The target, an S24/S26 family peptidase from a Dehalococcoidia bacterium (possibly one domain of the protein), has the sequence: MVREASAGIPPAAAPLLQRRVALRPTWLPVMGESMGRTIRGGSDVLVAAAEEPRFGEVWAFCNAAGVLVVHRFARCRQGAYYFQGDAHWPDPPVPRAWLVGRVLRVRSGGRERSLGGRDRLVGGLRLLLRRNARALARRLGLRRVRDSAMVFIHRR

The starting design is a 67-residue minibinder of three helices: MTPDERLVDIFVETIREQLRAGRPTWRSIAEALIAEIERRAEGGSPGQRAAARRFVRRIREALRRAR

Co-folded model of the target and the binder:
């Protein structure tokens, strides 16, 4: 539970984005490089309403700082949703009220492609490998990997 | 156009559309969004505060046009 910019309040934008996306799939801009090659900065993503995230799917959600984030879904535990960007460390827990929708397509440089079952499978495998690598590094005392994993693990 | 400006465009468009469609709860949603933008701009740089004022004006205009 890292405190972001002392906001601490769920973003007011989440209900607006949820309702807009529920009306129709909506192209939203991607900020940053946290999804690596899966979604480069400067891309747009098509977000559509969906009921529940499934392991390995890419979703848009608002974080505690009120920023729209596009990351890969790892798991739900006790009503909290856990995400991680493909090139980023895990996010703090996300309440359901902050979820916006599932990313179906990516548009970059005039090219558009779907995030289908293959992306979900490969992305999911990456999530598992990174989670296991962090757990192993913690058991072996490796500081560099441990710093990110320790923040996540110790704050559970 | 910055990603934040594009998001504000989407917000303004959606607010106008929904108020025109007779859904007044979007007025409360718009007001909550304004409050959030203003809150985040507190302690921000002069540029951040100026951008926030521009965004809030655009949202308020959408609310006025829907009267």
């Amino acid at each position: 539970m890292v405190r972001e910019a002392s906001a601490g309040i769920p973003p007011a934008a989440a209900p607006l984005l949820q309702r807009r996306v529920a009306l129709r799939p909506t192209w939203l801009p991607v900020m940053g490089e946290s999804m690596g090659r899966t979604i480069r900065g400067g891309s747009d993503v098509l977000v559509a309403a969906a009921e529940e995230p499934r392991f390995g799917e890419v979703w848009a959600f608002c974080n505690a700082a009120g920023v729209l984030v596009v990351h890969r879904f790892a798991r739900c535990r006790q009503g909290a949703y856990y995400f991680q960007g493909d090139a980023h460390w895990p996010d703090p827990p996300v309440p359901r009220a902050w979820l916006v929708g599932r990313v179906l397509r990516v548009r970059s440089g005039g090219r558009e492609r779907s995030l289908g079952g293959r992306d979900r499978l490969v992305g999911g495998l990456r999530l598992l490998l990174r989670r296991n690598a962090r757990a192993l590094a913690r058991r072996l005392g490796l500081r560099r990997v441990r710093d990110s994993a320790m923040v996540f693990i110790h704050r559970r | 156009m910055t990603p934040d400006e594009r998001l504000v465009d989407i917000f303004v468009e959606t607010i106008r559309e929904q108020l025109r469609a007779g859904r007044p709860t979007w007025r409360s949603i718009a007001e909550a969004l304004i409050a959030e933008i203003e809150r985040r701009a507190e302690g921000g740089s002069p540029g951040q505060r100026a951008a926030a004022r521009r965004f809030v004006r655009r949202i308020r205009e959408a609310l006025r046009r829907a009267r």

The site centres on a helical stretch of the target, where nonpolar Ala12, Ala13, Leu16 and Leu17 lead on to Arg19, Arg20, Leu23 and Arg24. Nearby strands contribute Pro29 and Asp44, and loops add Met31 and Ala65. The starting binder lays its first helix across this surface, with the second helix alongside. All structures and effects on binding described here come from computation, and none has been measured. Each design is compared with the baseline, the best design up to that point, and substitutions always refer to the binder.

The first design carries p.Ile29Lys, which is predicted to be tolerated, with no real change from the start. Ile29, in helix 2, rests against the target's Leu16 and Arg19, whereas the lysine finds no lasting partner. The binder shifts, losing hydrogen bonds to the target's Arg20 and Gly66 but bringing its Phe11 against Ile9, and its Glu36 and Ile37 against Pro10. These new contacts may offset the losses. The baseline keeps isoleucine.

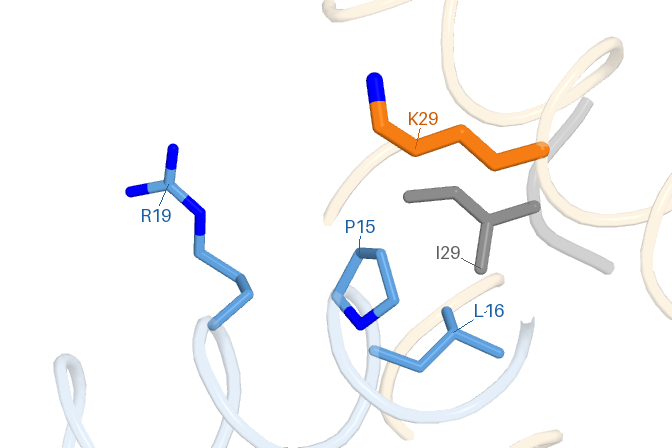
The p.Ile29Lys substitution beside target Pro15, Leu16 and Arg19, with the old side chain in gray, the new one in orange and target residues in blue. Throughout, dashed lines are the polar contacts of just the one model drawn; a bond that most other predictions lack is treated as absent in the text.

Together, p.Pro3Leu, p.Glu36Lys and p.Arg40Ala are predicted to be damaging. In the baseline, Pro3 lies on the target's Pro29 and Met31, Glu36 lies on Ala12, and Arg40 hydrogen-bonds to the backbone of Ala65 and Gly66. The variant cannot be placed reliably on the target. Separate parts of the interface change at once, so no single substitution can be blamed, and none is kept.

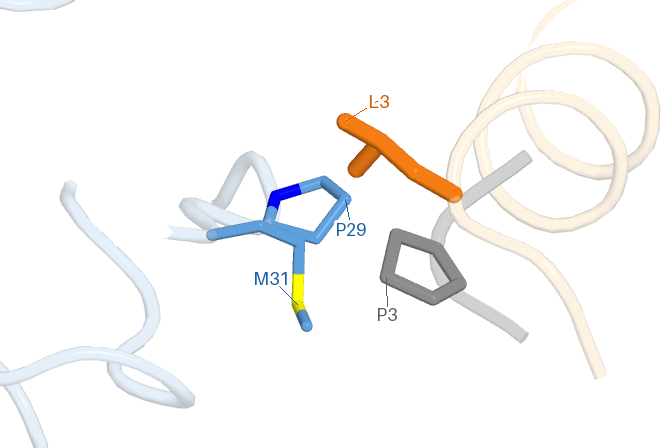
The p.Pro3Leu substitution with target Pro29 and Met31.

The prediction for p.Leu33Ile is that it is damaging. Leu33, in helix 2, only grazes the target's Ala12 and Leu16, yet with isoleucine the binding mode becomes uncertain. Such light contacts hardly explain the result. One possibility is that moving the side chain's branch next to the backbone disturbs the helix or its packing within the binder. Leucine stays.

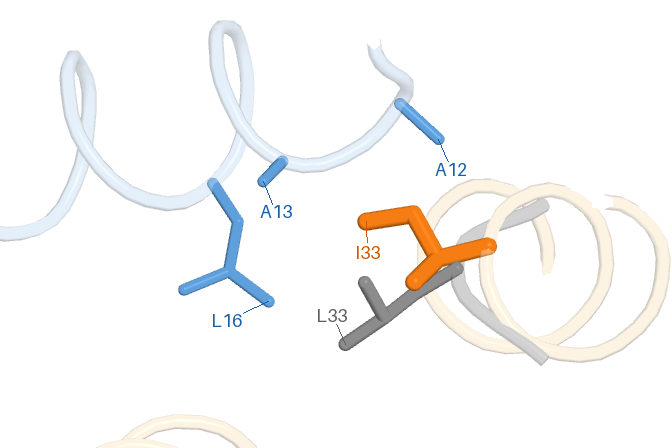
The p.Leu33Ile variant laid onto the earlier design's pose, with target Ala12, Ala13 and Leu16.

Next comes p.Phe11Met, predicted to be advantageous. Phe11 projects from helix 1 onto the target's Ala13, Leu16 and Leu17. Methionine keeps the contacts with the leucines and gives up Ala13. Elsewhere, binder Leu7 reaches target Leu68, while Arg40 loses its hydrogen bond to Gly66. A slim, flexible side chain may fit this nonpolar patch more easily than a rigid ring and let the helix settle. This design becomes the baseline.

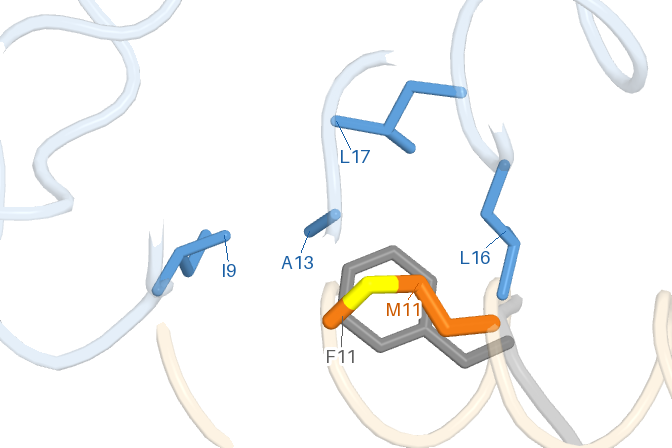
The p.Phe11Met substitution among target Ile9, Ala13, Leu16 and Leu17.

One turn along the same helix, p.Thr14Asp is predicted to be severely damaging. Thr14 sits against the target's Leu16 and Arg20 and hydrogen-bonds to the arginine. With aspartate, no dependable arrangement of the complex emerges. An acid might seem a natural partner for Arg20, but the position is probably too enclosed by nonpolar atoms for a charge that must shed water to enter. Threonine is retained.

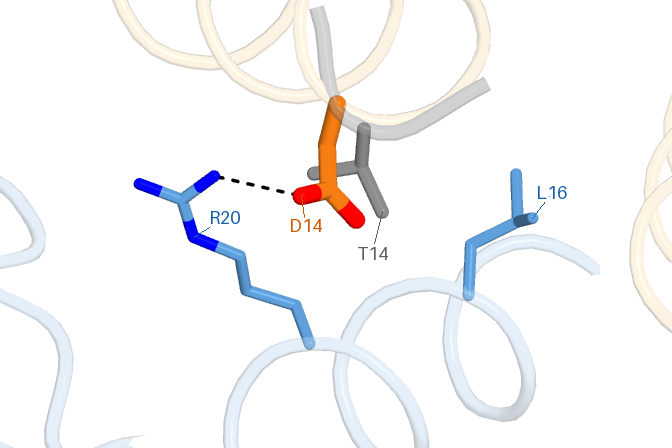
The p.Thr14Asp substitution with target Leu16 and Arg20.

The design with p.Arg6Gln is predicted to be damaging. Arg6, early in helix 1, lies against the target's Pro29 and forms a salt bridge with Asp44, though it also comes near the positive Arg107. Glutamine preserves the proline contact and removes both charge interactions. The salt bridge is apparently worth more than relief from the repulsion, and arginine remains.

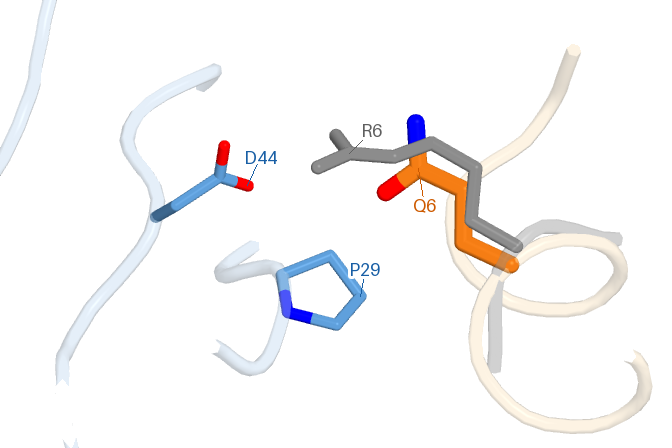
The p.Arg6Gln substitution with target Pro29 and Asp44.

Combining p.Ala32Leu, p.Glu36Gln and p.Arg40Val in helix 2 gives a design in which the changes are predicted to be damaging overall. Leucine at 32 skims the target's Ala12 just as alanine does. Gln36 trades packing against Pro10 and Ala12 for contact with Pro11 and a hydrogen bond to the Ala12 backbone. Arg40, which in this baseline covers Pro10 and Pro11 and hydrogen-bonds to the Ala64 backbone, gives way to a valine that scarcely reaches Ala65. Binder Leu33 also leaves Ala13. Losing the arginine's reach is a plausible cause, but it is not tested separately, and all three substitutions are dropped.

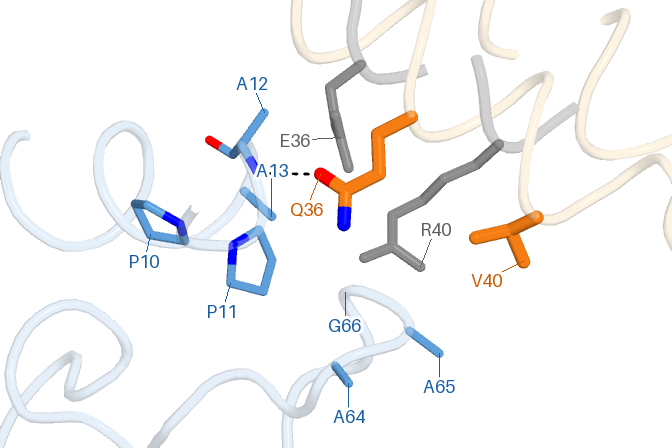
The p.Glu36Gln and p.Arg40Val substitutions near target Pro10, Pro11, Ala12, Ala64 and Ala65.

With p.Glu31Ala the prediction is essentially unchanged, so the substitution counts as tolerated. Neither glutamate nor alanine at this helix 2 position makes a persistent contact with the target, and both suit a helix. The baseline stays as it is.

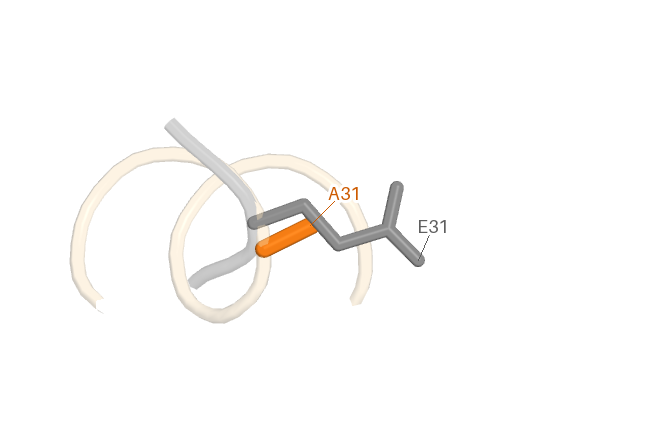
The p.Glu31Ala substitution, with no target residue close enough to be drawn.

Toward the end of helix 1, p.Gln18His is predicted to be damaging. Gln18 only brushes the target's Leu23, and histidine packs against it more fully. The added contact does not account for the outcome, though histidine's weaker preference for helices could contribute. It is not carried forward.

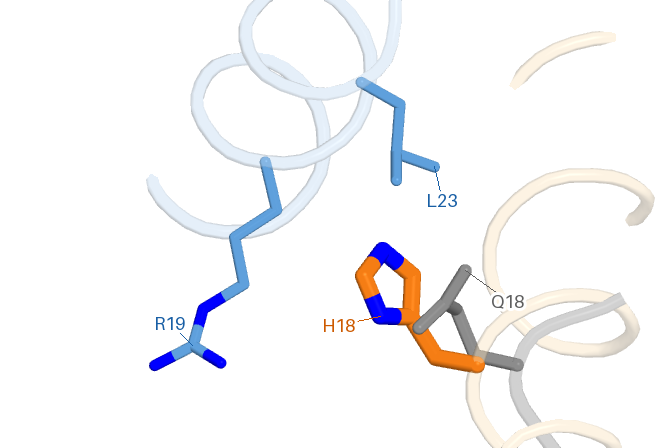
The p.Gln18His substitution with target Arg19 and Leu23.

Made alone, p.Glu36Tyr is predicted to be damaging. Glu36 lies against the target's Pro10 and Ala12, while tyrosine lies against Pro11 and Ala12. Aromatic rings often stack well on proline, but this one may be too bulky to keep the original fit beside Pro10. The baseline keeps glutamate.

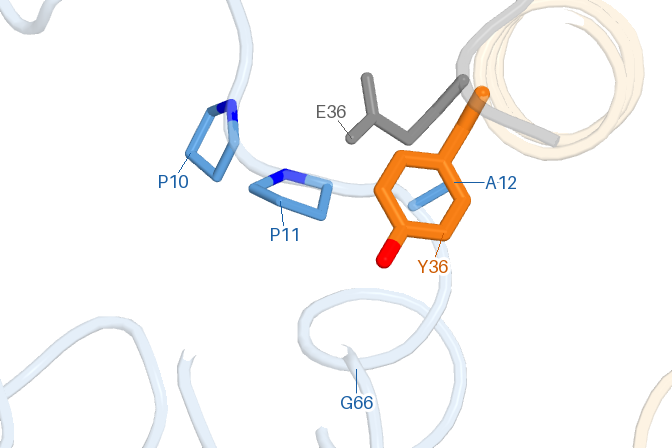
The p.Glu36Tyr substitution with target Pro10, Pro11, Ala12 and Gly66.

Back in helix 1, p.Thr14Tyr is predicted to be damaging. The ring extends threonine's contacts with the target's Leu16 and Arg20 to include Arg19 and Leu23, and the hydrogen bond to Arg20 disappears. Binder Ile10 also loses Arg20, and Leu33 loses Ala13. This suggests that a large side chain gains its own contacts by holding other parts of the binder away. Thr14 stays.

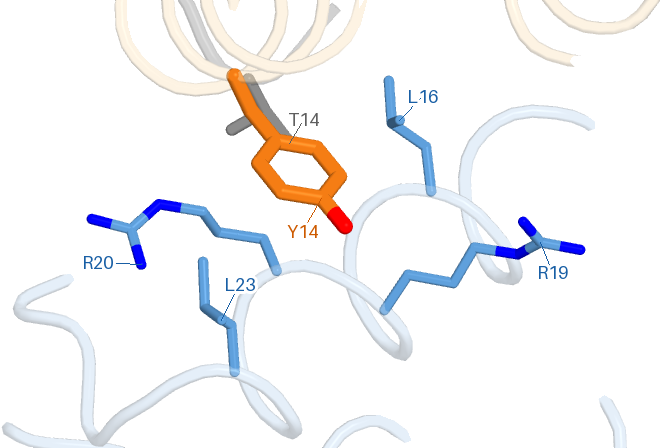
The p.Thr14Tyr substitution among target Leu16, Arg19, Arg20 and Leu23.

For p.Ile15Asp, the predicted effect is strongly damaging. Ile15 of helix 1 packs against the target's Leu16, and the aspartate variant has no trustworthy placement on the target. A short, charged side chain is a poor partner for leucine and may also unsettle the binder's own core. The substitution is discarded.

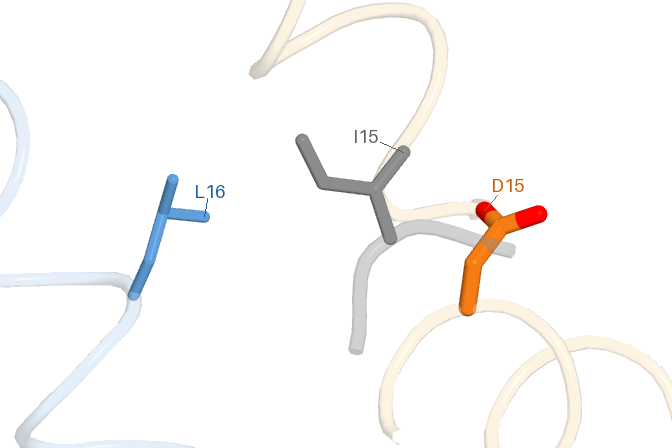
The p.Ile15Asp substitution with target Leu16.

The set p.Gln18Glu, p.Glu31Leu and p.Gln48Arg is predicted to be highly advantageous. Where Gln18 only brushes the target's Leu23, Glu18 lies along Arg19 and forms a salt bridge with it. Position 31 still has no steady partner. In helix 3, Arg48 comes lightly against the target's Ala5, Ser6 and Ala7, where glutamine has no lasting contact. Binder Ile10 gains Thr26 and Trp26 gains Pro15, although binder Arg23 now sits near the like-charged Arg19. The salt bridge is an attractive explanation, but the three substitutions are not separated and the credit belongs to the set. All three enter the baseline.

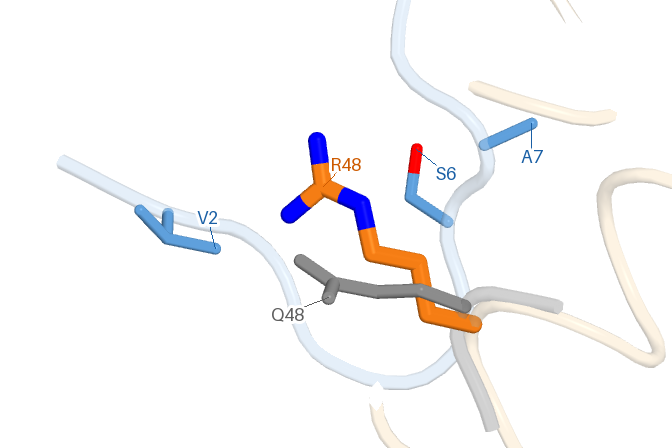
The p.Gln48Arg substitution with target Val2, Ser6 and Ala7.

In helix 3, p.Gly47Glu is predicted to be tolerated, making no appreciable difference. Glycine and glutamate both just graze the target's Ala5, so the added side chain presumably has room without finding a useful partner. Glycine is kept.

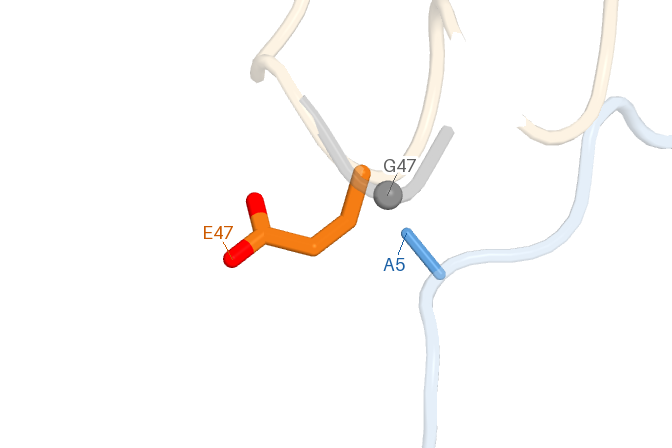
The p.Gly47Glu substitution with target Ala5.

At the start of helix 2, p.Trp26Tyr is predicted to be strongly advantageous. Tryptophan spreads over the target's Pro15, Leu16 and Arg19, whereas tyrosine retains only Arg19. Helix 1 gains contacts, however: binder Asp4 meets target Ile9, Met11 meets Ala13, and Thr14 meets Arg19. The smaller ring may let the whole binder seat itself better while still offering a flat face to the arginine. This design is the new baseline.

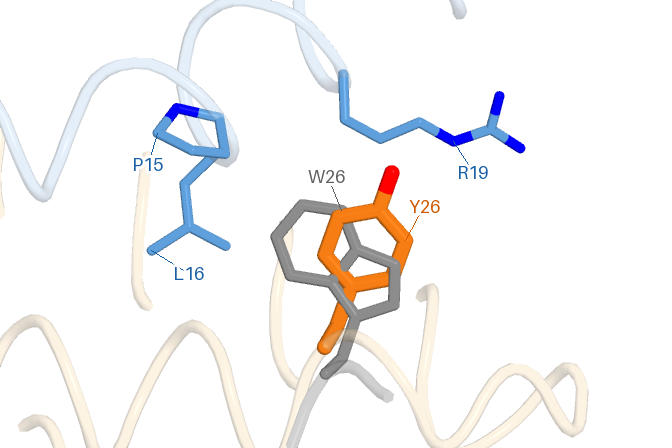
The p.Trp26Tyr substitution with target Pro15, Leu16 and Arg19.

The design carrying p.Ala51Met comes out about level with the baseline, so the substitution is predicted to be tolerated. Ala51, in helix 3, packs against the target's Ser6 and Ala7, while methionine only skims Ala5. That this loss costs so little suggests that the contact with the target's N-terminal loop is adaptable. Alanine remains.

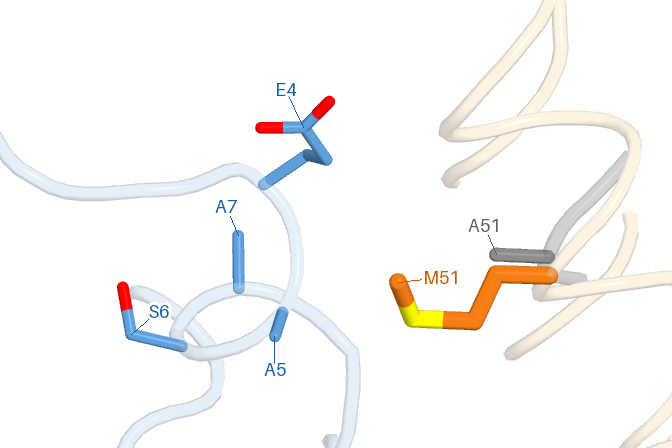
The p.Ala51Met substitution with target Glu4, Ala5, Ser6 and Ala7.

On the present baseline, p.Leu33Ile is again predicted to be damaging. Leu33 now packs against the target's Pro10, Ala12 and Ala13, and isoleucine exchanges Pro10 for Leu16. Binder Thr14 moves off Arg19, regaining Leu16 and its hydrogen bond to Arg20, while Asp4 loses Ile9 and Ile29 loses Pro15. Leucine and isoleucine are the same size, so shape seems to matter here, with effects that spread to helix 1. Leucine is retained.

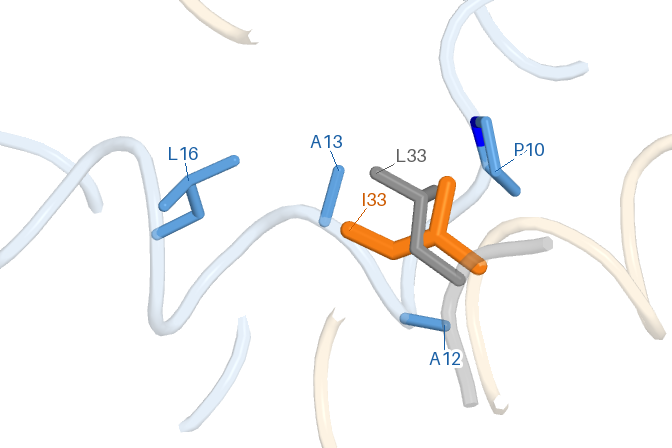
The p.Leu33Ile substitution with target Pro10, Ala12, Ala13 and Leu16.

The p.Thr14Val substitution is predicted to be tolerated, with neither a clear gain nor a clear loss. Valine keeps threonine's packing against the target's Arg19 and Arg20 and adds Leu16. Binder Arg40 gains a hydrogen bond to the Ala65 backbone, and Met11 loses Leu17. Since valine has threonine's shape without its hydroxyl, compact size and lack of charge appear to matter more than hydrogen bonding in this baseline, which fits the aspartate and tyrosine results. The baseline is unchanged.

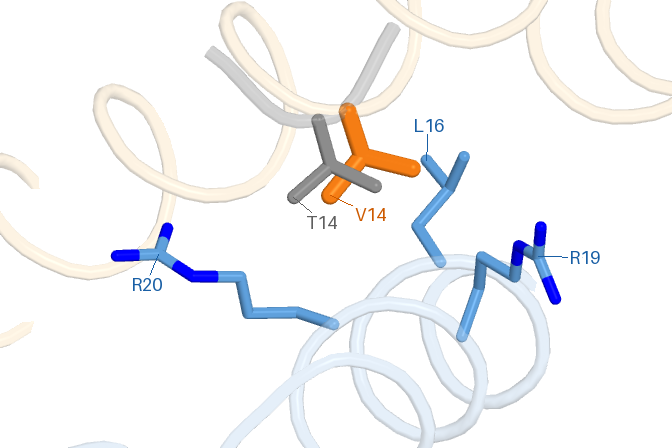
The p.Thr14Val substitution with target Leu16, Arg19 and Arg20.

The best design overall is the one that introduces p.Trp26Tyr on top of p.Phe11Met, p.Gln18Glu, p.Glu31Leu and p.Gln48Arg. It is predicted to bind far better than the start, and its interface is modelled with confidence. Its sequence is: MTPDERLVDIMVETIREELRAGRPTYRSIALALIAEIERRAEGGSPGRRAAARRFVRRIREALRRAR

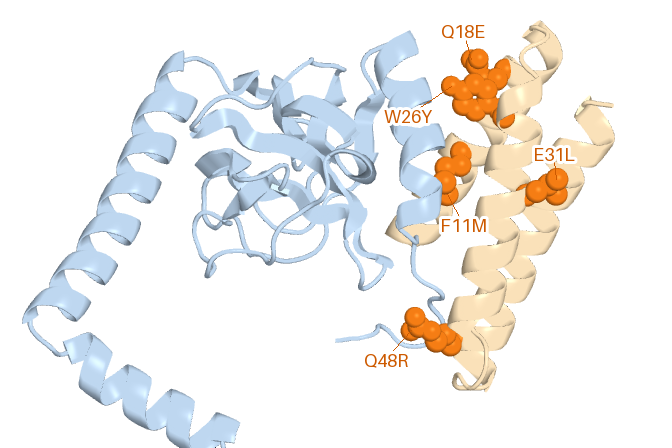
The final complex, with the target in pale blue, the binder in pale orange and the side chains that differ from the start as orange spheres.

For this target, the predictions favor a closely fitted nonpolar centre with complementary charges around it. The patch formed by the target's Ile9, Ala13, Leu16 and Leu17 takes methionine at binder position 11 better than phenylalanine, with Leu7 and Ile15 alongside. Position 14 needs a small, uncharged side chain such as threonine or valine. Tyrosine suits position 26 against target Arg19, and leucine suits position 33 against Pro10, Ala12 and Ala13. At the edges, the best design pairs its Arg6 with the target's Asp44, and its Glu13, Glu17 and Glu18 with the cluster of Arg19, Arg20 and Arg24, although only the Arg6 pairing is probed alone. Glu36 and Arg40 are worth keeping beside target Pro10, with the evidence for Arg40 coming only from combined changes. Positions 29, 31, 47 and 51 accept the alternatives tried with little predicted effect.

The predictions argue against aspartate at 14 or 15, tyrosine at 14 or 36, histidine at 18, isoleucine at 33 and loss of the positive charge at 6. Bulk deserves particular caution, because on this surface a side chain that touches more of the target can still give a poorer predicted complex.